Designing a nanobody against a Methanobacterium dinitrogenase iron-molybdenum cofactor biosynthesis protein

This site posed the problem of covering nonpolar side chains while satisfying the polar groups scattered among them. The target, a dinitrogenase iron-molybdenum cofactor biosynthesis protein from Methanobacterium, presented a helical surface flanked by strands and loops, with leucine, valine and tyrosine close to charged residues and exposed backbone. All structures and outcomes described here are a structural model's predictions, and none was verified by measurement.

Target sequence: MTTICIPTLQNQGLSSEISMHFGKSPFFTFLKMENNEIKNVETVESRGRHTGGAITPAEIILNHNADVLVCGNLGSKAVNMLKNSGLKVYSGASGTVKEAVEKYLAGELSTADDNSCTEKH

Starting nanobody sequence: QVQLVESGGALVQPGGSLRLSCAASGFTFDIPIIRWYRQAPGKEREWVAGMLGNGALTSYEDSVKGRFTISRDDARNTVYLQMNSLKPEDTAVYYCNVESRRDYWGQGTQVTVSS

Backbone model:
Amino acid sequence: MTTICIPTLQNQGLSSEISMHFGKSPFFTFLKMENNEIKNVETVESRGRHTGGAITPAEIILNHNADVLVCGNLGSKAVNMLKNSGLKVYSGASGTVKEAVEKYLAGELSTADDNSCTEKH
Amino acid sequence: QVQLVESGGALVQPGGSLRLSCAASGFTFDIPIIRWYRQAPGKEREWVAGMLGNGALTSYEDSVKGRFTISRDDARNTVYLQMNSLKPEDTAVYYCNVESRRDYWGQGTQVTVSS
Repeated sequence: MTTICIPTLQNQGLSSEISMHFGKSPFFTFLKMENNEIKNVETVESRGRHTGGAITPAEIILNHNADVLVCGNLGSKAVNMLKNSGLKVYSGASGTVKEAVEKYLAGELSTADDNSCTEKH
Repeated sequence: QVQLVESGGALVQPGGSLRLSCAASGFTFDIPIIRWYRQAPGKEREWVAGMLGNGALTSYEDSVKGRFTISRDDARNTVYLQMNSLKPEDTAVYYCNVESRRDYWGQGTQVTVSS
């Protein structure tokens, strides 16, 4: 089973817009793959938005056993923390969840490890 | 050891069809991300099609949309690219790519579309 996490602005599955700010994202959307199918699309609200930060974004992602993070922008400190947990981190995504996954499929996203500029294919 | 082997490349006339195969062997893990690329003489390798899992999401480069279809057969650990309405511009070496913990690449298969 492979789980892909995307920070999102809404709870609208594949149609949700990506949150460009990982640490301030109101939601995290998880695409849970089993038997090479999407078995579940789960969205988790970030509790820090209204309650003063009960858990961190990194804790949310790790608690859902994500294998891949696809995001817009990610600071180098967040990258290092997530990388140490074995998570694959890809940055440079924009638009909807669907559009972000399409860029991931196309190999067009940068690895956030290098904190490098997004490059075209 | 992990190995990808493409086959099915041929010389065809414009408007023709081909089906490319990519046989995966030595895999002991799930294969969630599958892609096809192509490289024409003197050009950089370009992405053609991608598939998440067993077709949960597919995506195609604009010039092949509606003509090419990516698919897979899990029982045979084989990936396919069905290419219809072939054009001279589709002439290239075609590569399959599998992403899991690492990227794996095949050796490529030559497709030539000549008028």

Residues are numbered sequentially along each chain, without an antibody numbering scheme. Each trial was compared with the working design, the best one up to that point, and every substitution was in the nanobody.

The first trial put isoleucine in place of Leu57, a CDR2 residue that lay against target Lys98 and Val101. The variant ranked higher and became the working design. Ile57 kept those contacts and added target Leu105, so branching nearer the backbone probably suited this nonpolar stretch of helix.

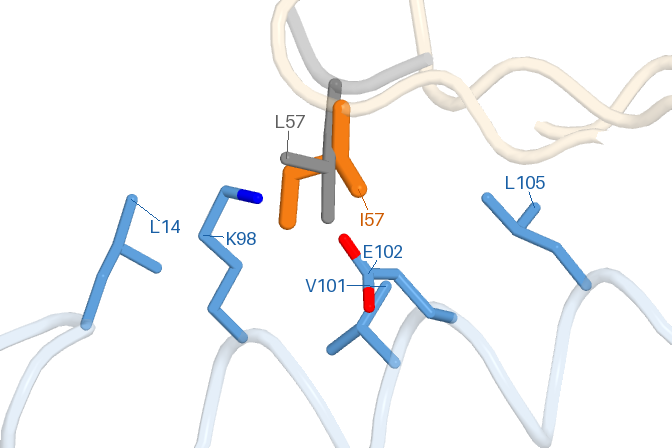
Isoleucine in place of Leu57 near target Val101 and Leu105, with the old side chain gray, the new one orange and target residues blue. Only one of the repeated predictions is pictured each time, with dashes for its possible hydrogen bonds; the text counts only contacts that most of the models share.

Next came lysine in place of Ser59, which rested on target Glu102 from CDR2. The ranking hardly moved, and serine stayed. Lys59 leaned on the same glutamate without forming a salt bridge, which may be why the opposite charge brought no gain.

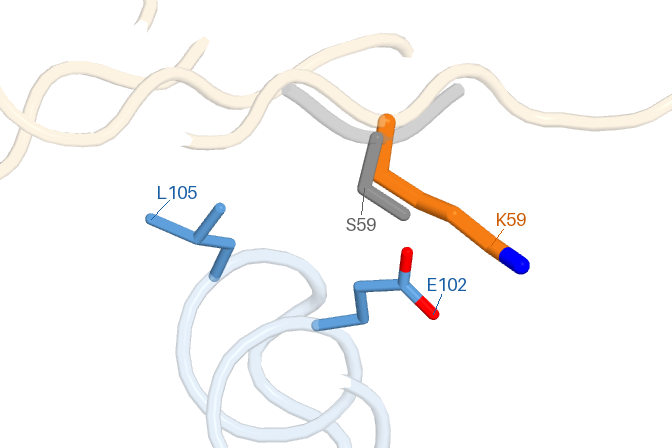
Lysine in place of Ser59, with target Glu102 and Leu105.

In CDR1, Asp30 made a hydrogen bond to the backbone of target Asn35. Proline in its place ranked far lower and was dropped. The model could not place this variant reliably. Proline cannot make that side-chain bond and also restricts the backbone, which may have disturbed the loop as it then stood.

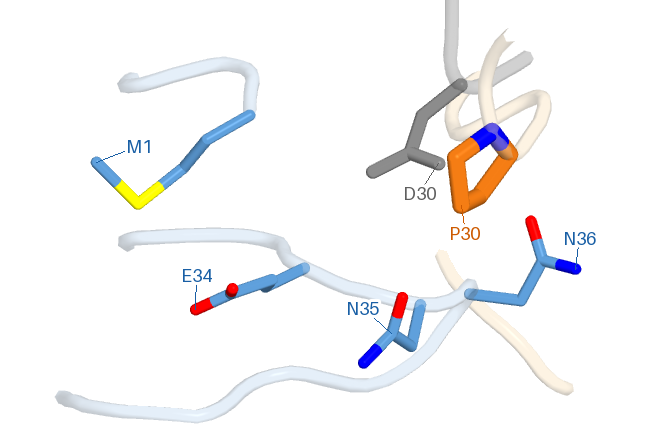
Proline in place of Asp30, near target Asn35 and Asn36.

The fourth trial put alanine in place of Gly50, a CDR2 residue that only grazed target Leu105. This was predicted to destabilize the complex severely, so glycine remained. No dependable binding arrangement emerged, suggesting that even a methyl group was difficult to accommodate.

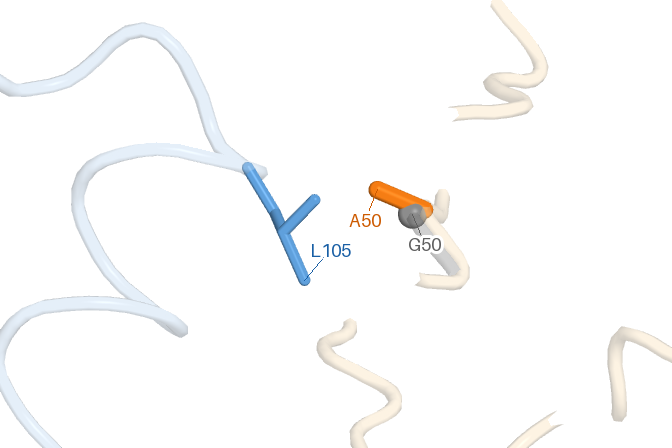
Alanine in place of Gly50, beside target Leu105.

Serine in place of Asp30, phenylalanine in place of Ile31 and lysine in place of Arg101 were then tried together. Asp30 bonded to the backbone of target Asn35, while the backbones of Ile31 and CDR3's Arg101 bonded to target Asn36 and Lys88, respectively. The combination ranked lower and was set aside. Ser30 lost the Asn35 bond and only brushed target Thr2 and Asn36. Both backbone bonds survived, Lys101 gained a salt bridge with target Asp67, and the nanobody's Arg72 gained a hydrogen bond to target Asn36. The lost bond may have outweighed these gains, but no single substitution could be blamed.

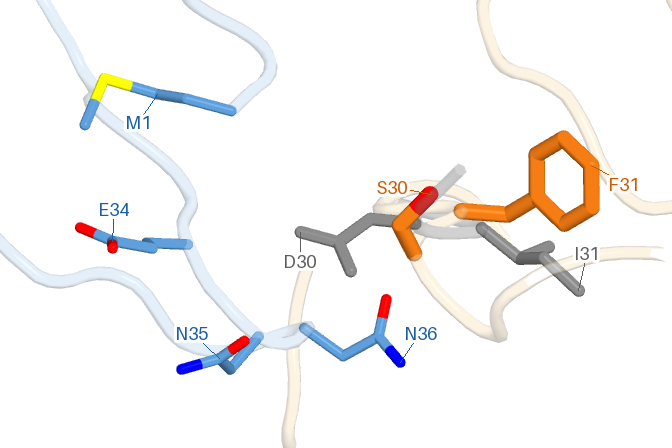
Serine in place of Asp30 and phenylalanine in place of Ile31, near target Asn35 and Asn36.

Another trial put asparagine in place of Gly50, at its faint contact with target Leu105. The design fell far down the ranking and was discarded. As with alanine, its placement was uncertain. The position probably needed either glycine's small size or its backbone freedom.

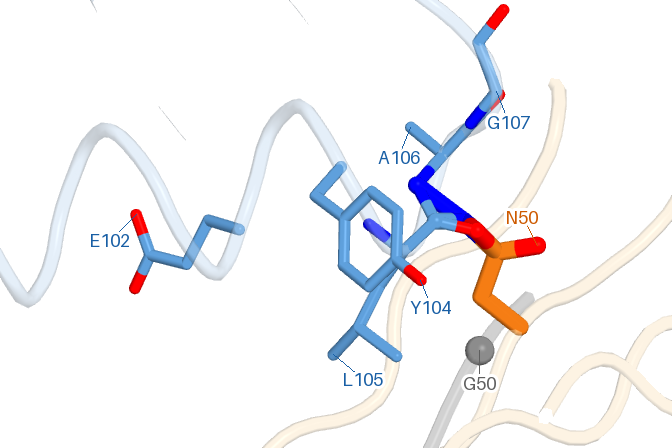
Asparagine in place of Gly50, near target Tyr104, Leu105 and Ala106.

Asn54 in CDR2 lay against target Asn36, their backbones joined by a hydrogen bond. With serine in its place the design ranked about level, and asparagine was retained. Ser54 kept the backbone pairing and traded the packing for a further hydrogen bond to that residue's backbone, apparently an even exchange.

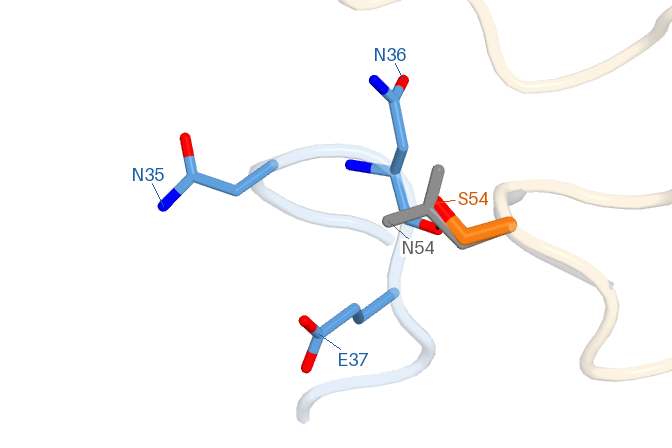
Serine in place of Asn54, with target Asn35, Asn36 and Glu37.

Leucine in place of Ile31 altered a residue whose backbone bonded to target Asn36. Predicted stability was essentially unchanged, so Ile31 stayed. Leu31 made the same bond, as phenylalanine had, suggesting that this contact depended little on the side chain.

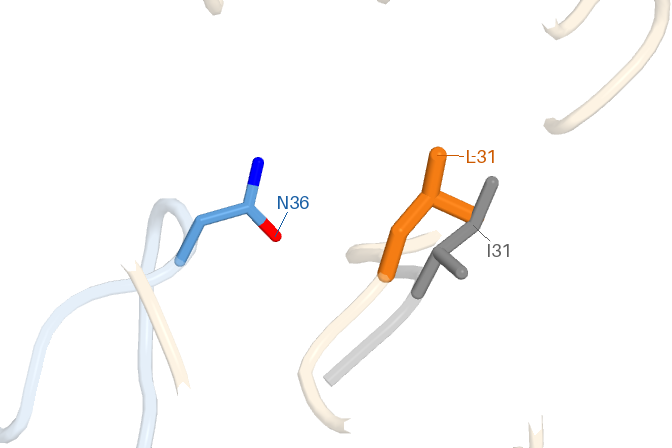
Leucine in place of Ile31, beside target Asn36.

The ninth trial put leucine in place of Ile33, which sat against the target's helical Tyr104 from CDR1. It ranked far lower and was not kept. The model found no convincing pose. Since the two residues are isomers, the position probably depended on isoleucine's shape as well as its nonpolar character.

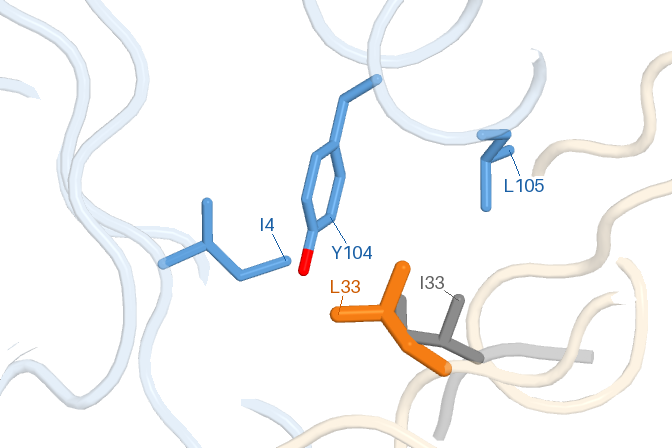
Leucine in place of Ile33, with target Ile4, Tyr104 and Leu105.

Phenylalanine in place of Ile57 enlarged the side chain touching target Lys98, Val101 and Leu105. The substitution was predicted to destabilize the complex, and isoleucine remained. The ring reached target Leu14 and Ile38 and kept Lys98 and Val101, but lost Leu105. Leucine had also missed Leu105, so that contact seemed to matter more than a wider reach.

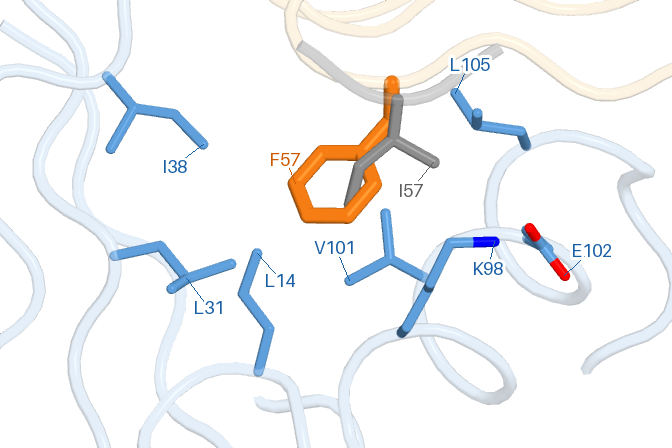
Phenylalanine in place of Ile57, among target Leu14, Ile38, Lys98, Val101 and Leu105.

In CDR3, histidine was tried in place of Arg102, which had only marginal contact with target Lys88. The two designs ranked alike, and arginine stayed. His102 was just as peripheral, which probably explained the indifference.

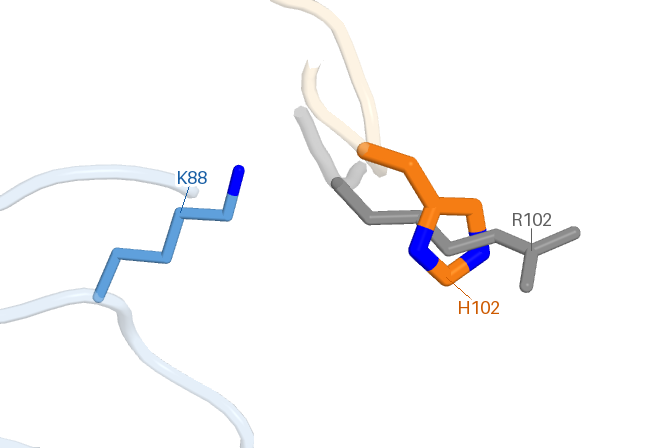
Histidine in place of Arg102, near target Lys88.

The twelfth trial combined serine in place of Phe29, phenylalanine in place of Pro32 and lysine in place of Arg101. Phe29 had no consistent target contact, Pro32 rested on target Thr2, and the backbone of Arg101 bonded to target Lys88. This variant ranked higher, and all three substitutions entered the working design. Phe32 touched target Tyr104 as well as Thr2, Ser29 still had no regular partner, and Lys101 kept the backbone bond. Elsewhere, the nanobody's Asp30 and Ile31 lost their bonds to target Asn35 and Asn36, and its Leu52 lost contact with target Leu105. CDR1 may have shifted to trade hydrogen bonds for aromatic packing, although no substitution's share was isolated.

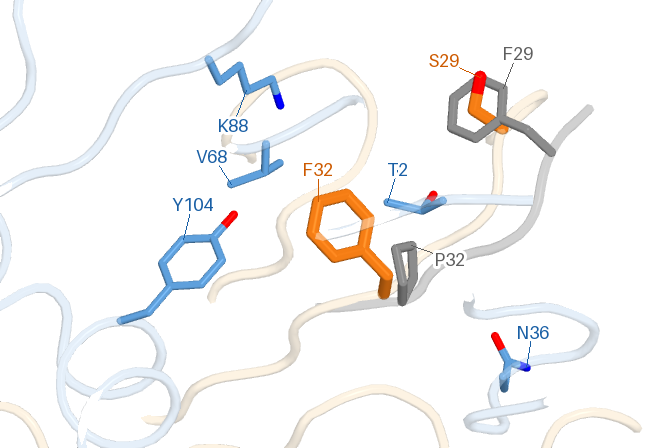
Phenylalanine in place of Pro32 and serine in place of Phe29, with target Thr2, Asn36, Val68 and Tyr104.

Proline in place of Asp30 was then tried in this background, where the aspartate merely skimmed target Met1. It was predicted to stabilize the complex and was carried forward. Pro30 only brushed target Thr2, so direct contacts did not explain the gain. Unlike in the third trial, there was no Asn35 bond to lose, and proline may have steadied a loop that no longer contained Pro32.

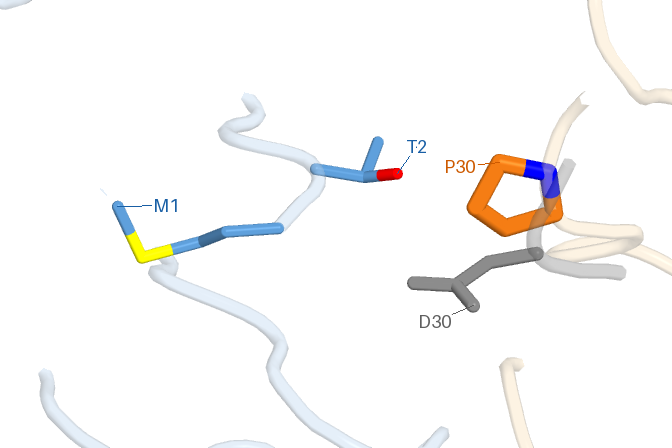
Proline in place of Asp30, near target Met1 and Thr2.

Glu99 in CDR3 formed a salt bridge with target Lys88, hydrogen-bonded to target Tyr90 and Tyr104, and lay against the latter. Valine in its place ranked far lower and was rejected. No trustworthy pose was obtained, probably because a short nonpolar side chain could not satisfy the lysine or the tyrosine hydroxyls.

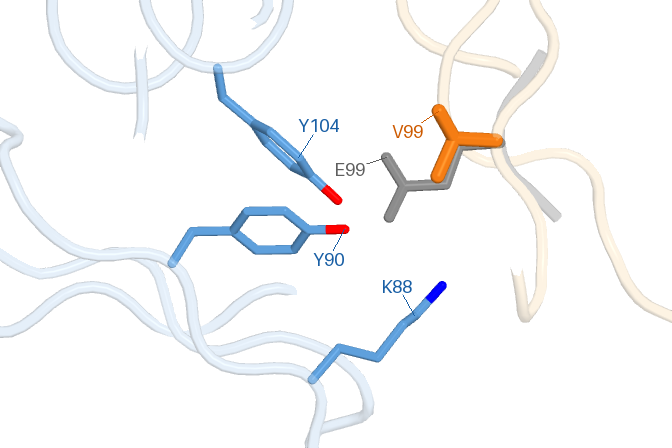
Valine in place of Glu99, overlaid on the working design's pose, with target Lys88, Tyr90 and Tyr104.

Glycine in place of Glu99 removed the side chain serving that same lysine and tyrosine cluster. The predicted complex was strongly destabilized, so glutamate stayed. Again the nanobody could not be positioned with confidence. Taken with valine, this pointed to the missing carboxylate as the likely cause, more than to crowding.

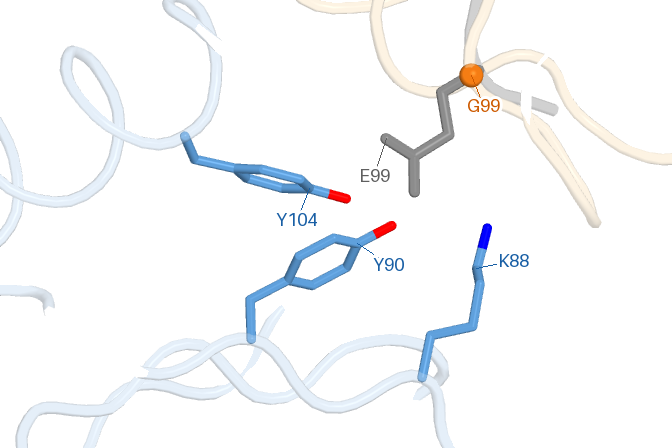
Glycine in place of Glu99, overlaid on the working design's pose, with target Lys88, Tyr90 and Tyr104.

A further trial put isoleucine in place of Pro30, lysine in place of Asn54 and valine in place of Ile57. Pro30 grazed target Thr2, Asn54 lay against target Asn36 and paired with its backbone, and Ile57 covered target Val101 and Leu105. The set ranked far lower, and none of it was kept. Without a reliable pose the cause remained open, though a looser CDR1, a long charged side chain at 54 or shorter reach at 57 could each have contributed.

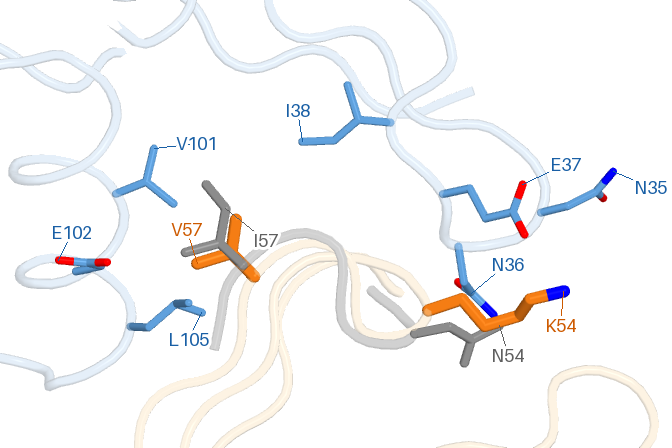
Valine in place of Ile57 and lysine in place of Asn54, with target Asn36, Ile38, Val101 and Leu105.

Arginine in place of Lys101 restored the starting residue where lysine now made only slight contact with target Lys88. The ranking was about the same, and lysine was retained. Arg101 regained a backbone bond to that residue without evident benefit, suggesting that the gain in the twelfth trial owed more to CDR1.

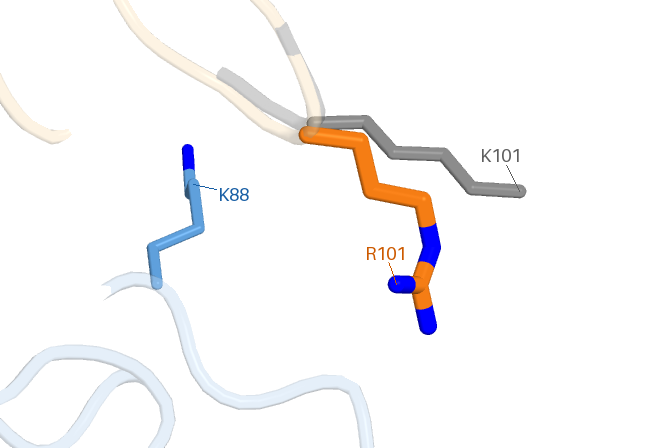
Arginine in place of Lys101, beside target Lys88.

The best design overall came from the thirteenth trial and carried the new residues Ser29, Pro30, Phe32, Ile57 and Lys101. It ranked far higher than the start, with moderate confidence in its predicted interface.

Final nanobody sequence: QVQLVESGGALVQPGGSLRLSCAASGFTSPIFIIRWYRQAPGKEREWVAGMLGNGAITSYEDSVKGRFTISRDDARNTVYLQMNSLKPEDTAVYYCNVESKRDYWGQGTQVTVSS

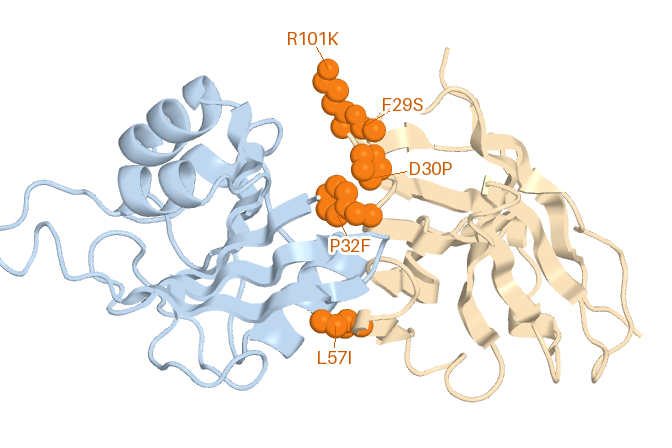
The final complex, with the target pale blue, the nanobody pale orange and side chains that differ from the start shown as orange spheres.

Overall, the predictions favored closely fitted nonpolar contacts on the target helix beside a polar anchor. They favored nanobody Ile33 against target Tyr104 and Leu105, Ile57 against target Val101 and Leu105, glycine at 50, and Glu99 engaging target Lys88, Tyr90 and Tyr104. The nanobody's Arg35 and Trp47, never varied, also packed against target Leu105 and bonded to its backbone. In CDR1, the favored combination included Ser29 and Phe32, whose ring finally lay on target Thr2 and Val68, and Pro30 helped only after those changes. A small polar residue at nanobody position 54 suited target Asn36, while positions 31, 59, 101 and 102 tolerated the single substitutions tried. The predictions argued against adding a side chain at 50, using leucine at 33, placing a bulky ring at 57 or removing the carboxylate at 99.